# Nanobody swaps against a DUF3173 family protein

A tyrosine sits in a loop just past a helix of the target, a DUF3173 family protein from Streptococcaceae, with a proline beside it. The site stretches from there across neighbouring helices to an arginine.

Target sequence: MIILVDKNDLMQLTGYSKTQSQNLIRRAKEKLVLEGLDWYKNKAIGRVPILAVEEILGYPIRNDTIEDVEKVG

Starting nanobody: QVQLQESGGGSVQAGGSLKLSCAASGRTSSITAYGWFRQAPGQDREFVATIIKGGNTNYADSVKGRFTISRDNAKNTGYLQMNSLKPEDTAVYYCAAWALFGDDIDDLYTYWGQGTQVTVSS

The predicted pose of the binder on its target:
């Protein structure tokens, strides 16, 4: 199961500002493109796998709130 | 530019409790999260718990219900209350702090303490 997060999820999960969370999303998309997932070049994509974010941060951030985001798919 | 000092480690019998402290100094206003990791001999360092500046916490499954992470922002200190300790909790426990200096994720830094030994005997 892949858990996807947007900037608002990241604000809650990390305590980061809106700008910091937007930059974290952008950085996760860049990482995924470098890993061969060209889908993430699409500027309209505002959600990224939480695991990509956790790899950037260095710690897990998942909690119960993430399950609701997974159902939007 | 952040220094961390752990304290509170020691030896305890199984079922016992310990409380670890992690005092931060330096540019502490930029700290966005505290965490605890542990490393047993011959094993990789493993995640234990994190707490973000807003108070949300995350725990490894192996410690849920037994360990509680907290922070006192006025004292720039993170804590790990460890209850119902088991021999498999024996490890060196490392405090971590993540500091974000600005809006760019390239300015995210991880700082580590030197570690404190926790030994749980059966």
């Amino acid at each position: 199961m892949i858990i996807l997060v947007d900037k608002n999820d990241l604000m809650q999960l990390t305590g980061y500002s809106k700008t910091q969370s937007q930059n974290l999303i952008r950085r996760a998309k860049e990482k995924l493109v470098l890993e061969g997932l060209d889908w993430y070049k699409n500027k309209a994509i505002g959600r990224v796998p939480i695991l990509a974010v956790e790899e950037i941060l260095g710690y897990p951030i998942r909690n119960d709130t993430i399950e609701d985001v997974e159902k939007v798919g | 530019q952040v220094q961390l000092q752990e304290s509170g480690g020691g030896s305890v019998q199984a079922g016992g409790s310990l409380k670890l402290s992690c005092a931060a100094s330096g540019r502490t206003s930029s700290i966005t999260a505290y965490g605890w990791f542990r490393q047993a001999p011959g094993q990789d360092r493993e995640f234990v718990a994190t707490i973000i500046k807003g108070g949300n916490t995350n725990y490894a499954d192996s410690v849920k219900g037994r360990f509680t992470i907290s922070r006192d922002n006025a004292k720039n200190t993170g804590y790990l209350q460890m209850n119902s300790l088991k021999p498999e909790d024996t490890a060196v426990y490392y405090c971590a702090a993540w500091a974000l200096f600005g809006d760019d994720i390239d300015d995210l830094y991880t700082y580590w303490g030197q570690g404190t030994q926790v030994t749980v005997s059966s």

All structures and changes in binding here come from computation, not measurement. Numbering is sequential along each chain, not by an antibody scheme.

In the starting model, the nanobody's Ala33, Thr50 and Trp98 surround that tyrosine, the target's Tyr59. CDR2 meets the target around Thr14 and Pro60, while CDR3 runs from the target's Tyr16 to Arg27. Each variant is built on the working design, the best so far, and compared with it.

## Thr110 to Leu

In a word, the prediction for Thr110 to Leu is "worse". Neither side chain at this CDR3 position holds a steady target contact. Elsewhere, the nanobody's Ile52 shifts from the target's Thr14 to Tyr59 and Ile61, and the nanobody's Asn56 loses its hydrogen bond to the target's Gln12 backbone. The effect looks indirect.

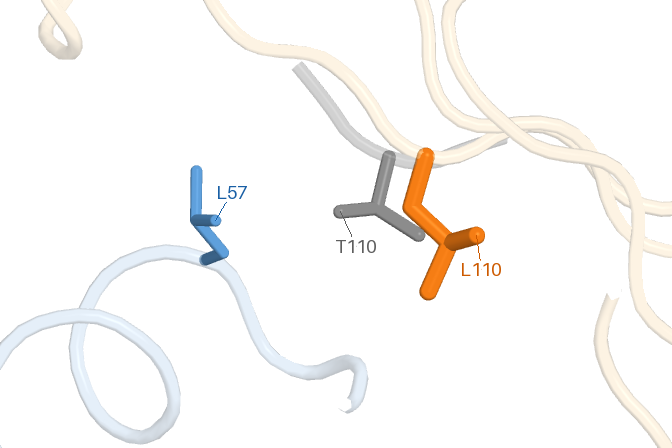
Thr110 to Leu near Leu57, with the old side chain gray, the new one orange and target residues blue. Here and below, any dashes link polar atoms that lie close in one sampled model; only those that persist from model to model count as bonds in the text.

## Thr110 to Trp

With Thr110 to Trp, the predicted grip loosens sharply. Threonine makes no lasting contact, and the tryptophan variant yields no reliable bound structure. The bulky ring may disturb CDR3, though there are no contacts to confirm it.

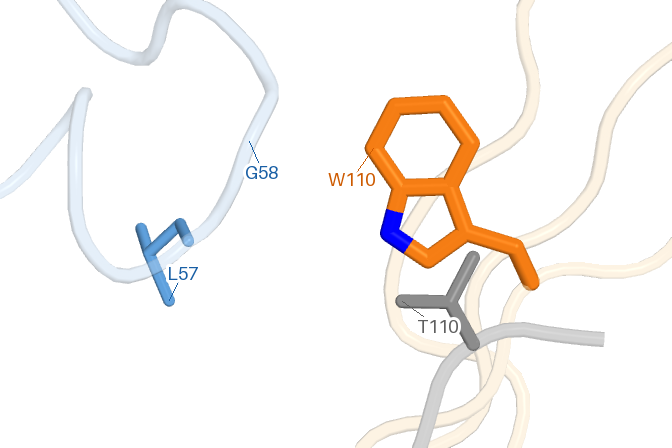
Thr110 to Trp near the target's Leu57 and Gly58.

## Ile52 to Leu

Upon swapping Ile52 to Leu, the complex is predicted to form far less readily. In CDR2, isoleucine rests on the target's Thr14; leucine also reaches Tyr59 and Ile61. CDR3 contacts rearrange too, with some lost at the target's Gln20 and Asn23. Leucine branches farther from the backbone and may wedge the partners out of register.

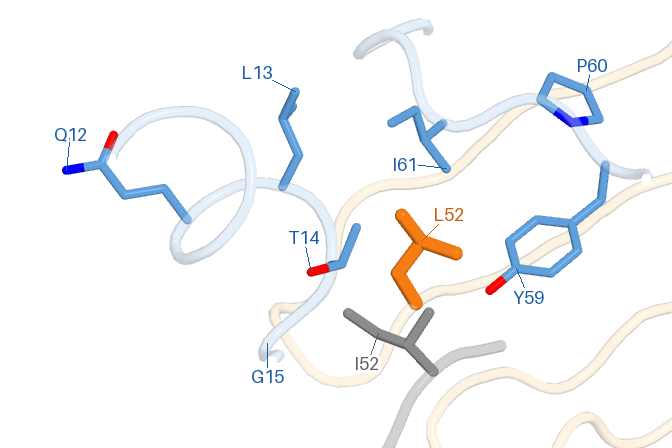
Ile52 to Leu among the target's Thr14, Tyr59 and Ile61.

## Asn58 to Ser

The Asn58 to Ser variant is expected to bind worse. Both CDR2 residues touch the target's Pro60 and hydrogen-bond to its Arg62 backbone. Farther off, the nanobody's Trp98 loses its hydrogen bond to the target's Leu57 backbone, and CDR3 gives up packing against Gln20 and Asn23. New CDR2 contacts apparently fail to compensate.

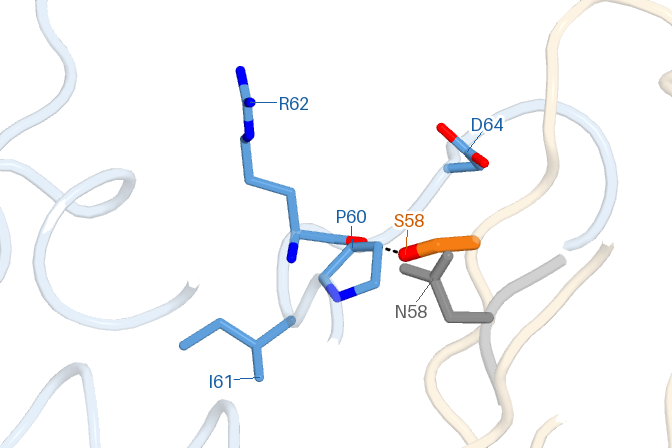
Asn58 to Ser beside the target's Pro60 and Arg62.

## Ile105 to Leu and Thr110 to Ile

The predicted verdict on Ile105 to Leu with Thr110 to Ile is "much worse". Leucine keeps isoleucine's contacts with the target's Asn23 and Leu24, and position 110 still has no steady partner. The contacts do not explain the drop, and neither swap can be blamed alone.

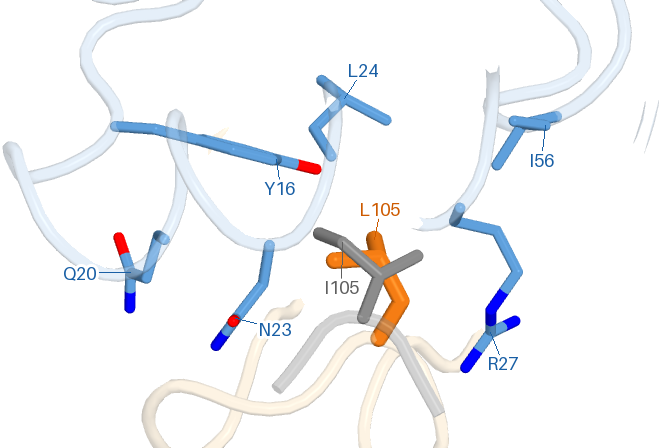
Ile105 to Leu against the target's Asn23 and Leu24.

## Gly102 to Ser

Gly102 to Ser tightens the modelled grip. Either residue hydrogen-bonds through its backbone to the target's Gln20, so no new contact accounts for the gain. Serine is less flexible than glycine and may steady CDR3. Ser102 joins the working design.

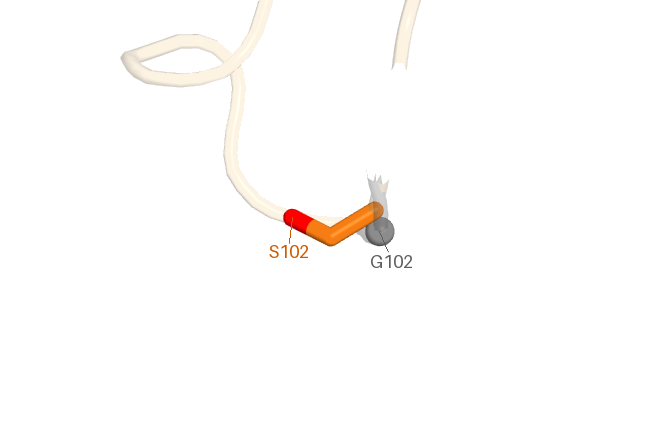
Gly102 to Ser, with no target residue close enough to draw.

## Asn58 to Val and Asp107 to Ser

With Asn58 to Val and Asp107 to Ser, the complex is expected to form more readily. In the current model, asparagine touches only the target's Ile61, whereas valine lies along Pro60, Ile61, Arg62 and Asn63. A compact nonpolar side chain plausibly suits the proline and isoleucine there. Position 107 has no steady contact either way, but losing its charge could also matter. Both swaps carry forward.

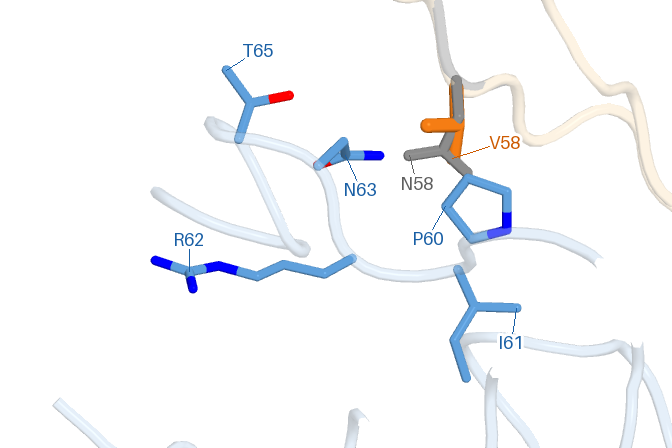
Asn58 to Val along the target's Pro60, Ile61, Arg62 and Asn63.

## Leu100 to Ile and Ile105 to Leu

The variant combining Leu100 to Ile and Ile105 to Leu is predicted to bind far worse. Position 100 still meets the target's Tyr16 and Gln20, and position 105 its Asn23, Leu24 and Arg27. These swaps only move a branch point, so shape may matter at one or both positions in ways the contacts do not reveal.

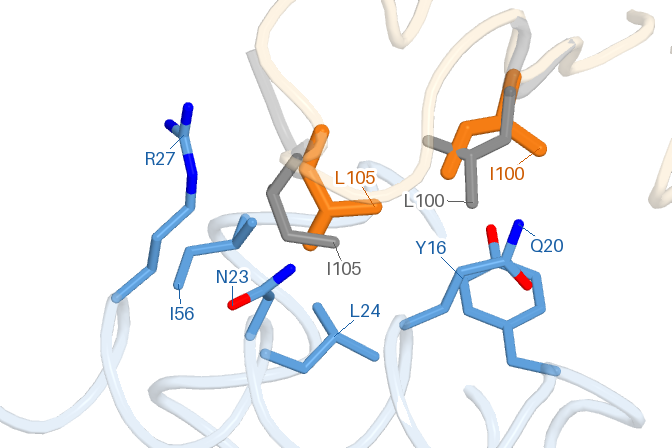
Leu100 to Ile and Ile105 to Leu facing the target's Tyr16, Gln20, Asn23, Leu24 and Arg27.

## Ile52 to Phe and Leu100 to Gly

Summed up, the prediction for Ile52 to Phe with Leu100 to Gly is "far worse". No trustworthy complex emerges. Phenylalanine could crowd the space by the target's Thr14, while glycine removes the side chain that covered its Tyr16 and Gln20. Either could be responsible.

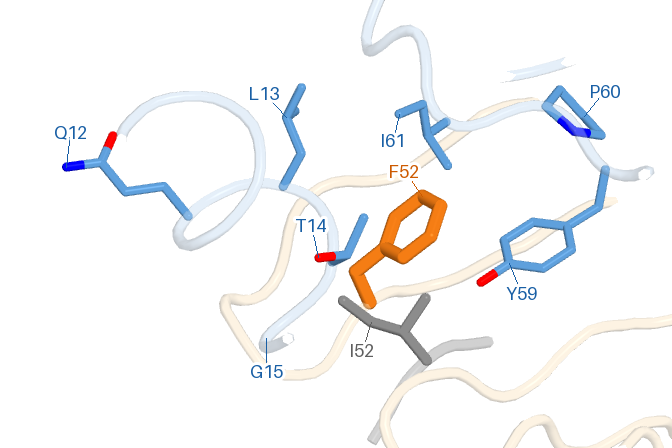
Ile52 to Phe near the target's Thr14, Tyr59 and Ile61.

## Ile52 to Ala

The computed grip of the Ile52 to Ala variant tightens. Alanine still touches the target's Thr14. The nanobody's Thr50 gains a hydrogen bond to the target's Pro60 backbone, and its Lys53 settles against the target's Gly15. The nanobody's Asn56 moves its hydrogen bond from the target's Gln12 backbone to that of Leu13. A smaller side chain seems to let CDR2 sit closer, and Ala52 is kept.

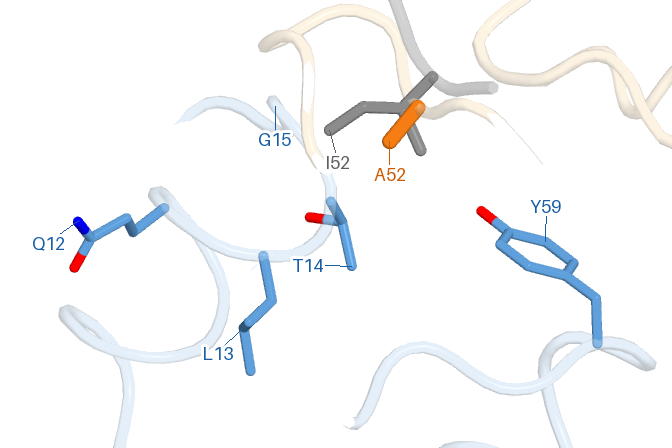
Ile52 to Ala beside the target's Leu13, Thr14 and Gly15.

## Ile105 to Asn

After Ile105 to Asn, the modelled complex forms less readily. Isoleucine's packing against the target's Asn23, Leu24 and Arg27 gives way to a backbone hydrogen bond with Arg27. The nanobody's Asp106 gains hydrogen bonds, but its Asp103 loses contact with the target's Thr19 and a hydrogen bond to Gln20. Polar bonds seem a poor substitute for covering this helix face.

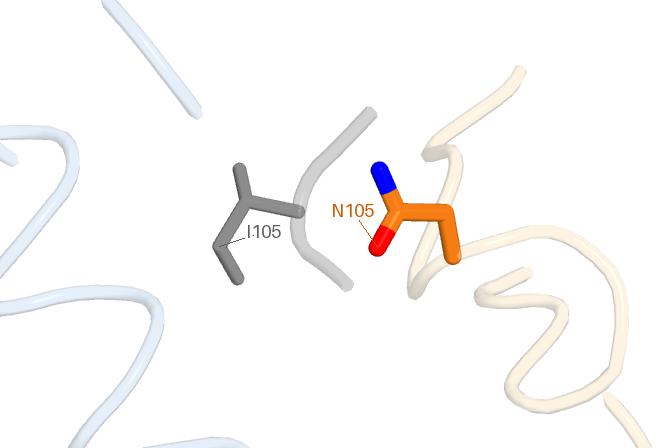
Ile105 to Asn, with the old binder laid onto the new pose and no target residue close enough to draw.

## Ala52 to Leu

The Ala52 to Leu variant binds far worse, by prediction. Leucine keeps the contact with the target's Thr14 and adds Tyr59. As before, its longer reach comes with a poorer result, which suggests the space is tight.

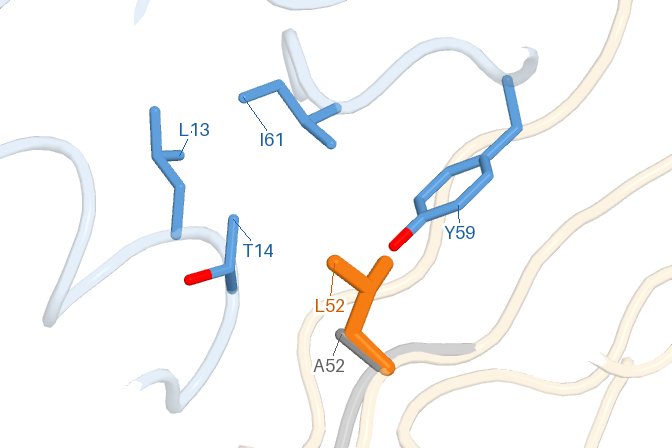
Ala52 to Leu between the target's Thr14 and Tyr59.

## Gly54 to Tyr and Leu108 to Val

For Gly54 to Tyr with Leu108 to Val, the predicted result is "much worse". In CDR2, glycine only brushes the target's Thr14 and Gly15, while tyrosine presses against Gly15. In CDR3, leucine rests on the target's Leu57, which the shorter valine only grazes. The nanobody also loses Lys53's packing and hydrogen bonds from Asn56 and Trp98. Added bulk, lost reach or both may be at fault.

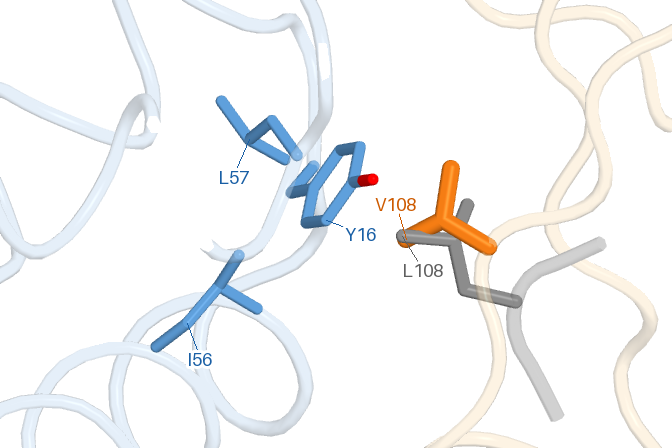
Leu108 to Val near the target's Tyr16, Ile56 and Leu57.

## Ala33 to Ile and Asp106 to Glu

Ala33 to Ile with Asp106 to Glu greatly loosens the predicted grip. In CDR1, isoleucine adds the target's Thr14 to alanine's contact with Tyr59. Glutamate keeps the salt bridge to the target's Arg27 and also lies against it. However, the nanobody's Thr50 leaves the target's Tyr59, and its Trp98 loses the bond to Leu57's backbone. Crowding around the tyrosine is plausible, but the swaps are not separated.

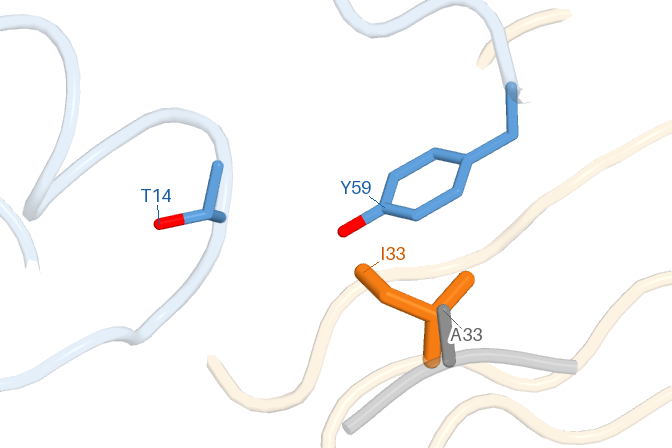
Ala33 to Ile beside the target's Thr14 and Tyr59.

## Thr32 to Trp

Upon swapping Thr32 to Trp, the complex is computed to form much less readily. This CDR1 threonine touches the target's Tyr16, and tryptophan spreads onto Gly15 and Gln20 as well. The nanobody's Lys53 loses its packing, and its Trp98 and Asp103 lose hydrogen bonds to the target's Leu57 and Gln20. The ring appears to displace more useful contacts.

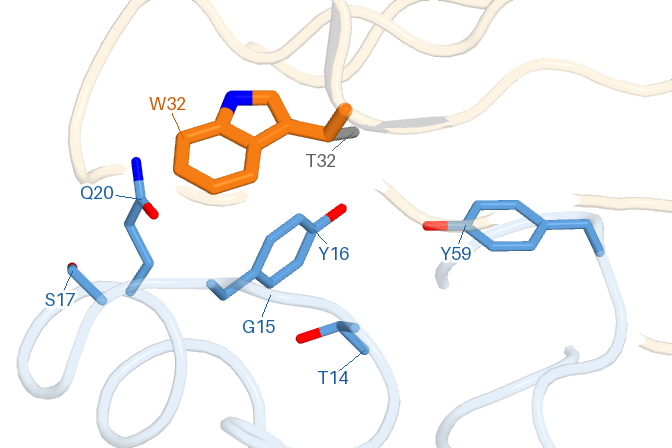
Thr32 to Trp against the target's Gly15, Tyr16 and Gln20.

## Leu100 to His and Ile105 to Tyr

The variant with Leu100 to His and Ile105 to Tyr is expected to bind far worse. Histidine touches and hydrogen-bonds to the target's Tyr16 but leaves Gln20. Tyrosine keeps the target's Asn23 and Arg27 but misses Leu24. The nanobody's Asp103 loses its hydrogen bond to Gln20, and its Asp106 loses the salt bridge. One or both rings probably fit less well than the aliphatic side chains.

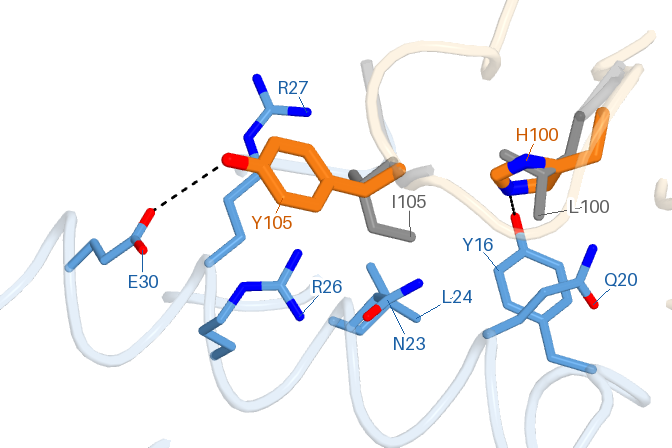
Leu100 to His and Ile105 to Tyr near the target's Tyr16, Gln20, Asn23, Leu24 and Arg27.

## The resulting design

The best design carries Ile52 to Ala, Asn58 to Val, Gly102 to Ser and Asp107 to Ser. It is predicted to bind far better than the starting nanobody, with a confidently modelled interface.

Final sequence: QVQLQESGGGSVQAGGSLKLSCAASGRTSSITAYGWFRQAPGQDREFVATIAKGGNTVYADSVKGRFTISRDNAKNTGYLQMNSLKPEDTAVYYCAAWALFSDDIDSLYTYWGQGTQVTVSS

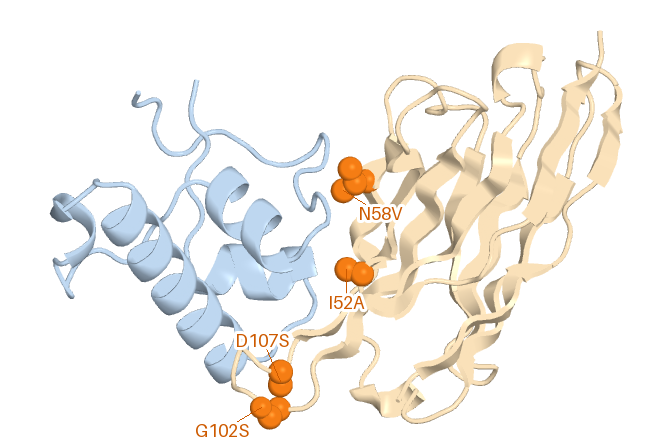
The final complex, with the target pale blue, the binder pale orange and side chains that differ from the start as orange spheres.

## What this target wants

Around the target's Thr14 and Tyr59, the predictions favor a small side chain, alanine, at nanobody position 52, with Ala33, Thr50 and Trp98 left in place. Trp98's hydrogen bond to the target's Leu57 backbone disappears in several poorer variants. The target's Pro60 and Ile61 appear to suit valine at 58, though it was only tested together with Ser107.

In CDR3, the predictions favor keeping aliphatic side chains: Leu100 on the target's Tyr16 and Gln20, Ile105 on its Asn23, Leu24 and Arg27, and Leu108 on its Leu57. Most of that evidence comes from paired swaps. The nanobody's Asp103 and Asp106 supply a hydrogen bond to the target's Gln20 and a salt bridge to its Arg27, and serine is preferred to glycine at 102.

The predictions discourage leucine at 52, tryptophan at 32, serine at 58, asparagine at 105 and large hydrophobic residues at 110. On this surface, a side chain that touches more of the target often costs contacts elsewhere.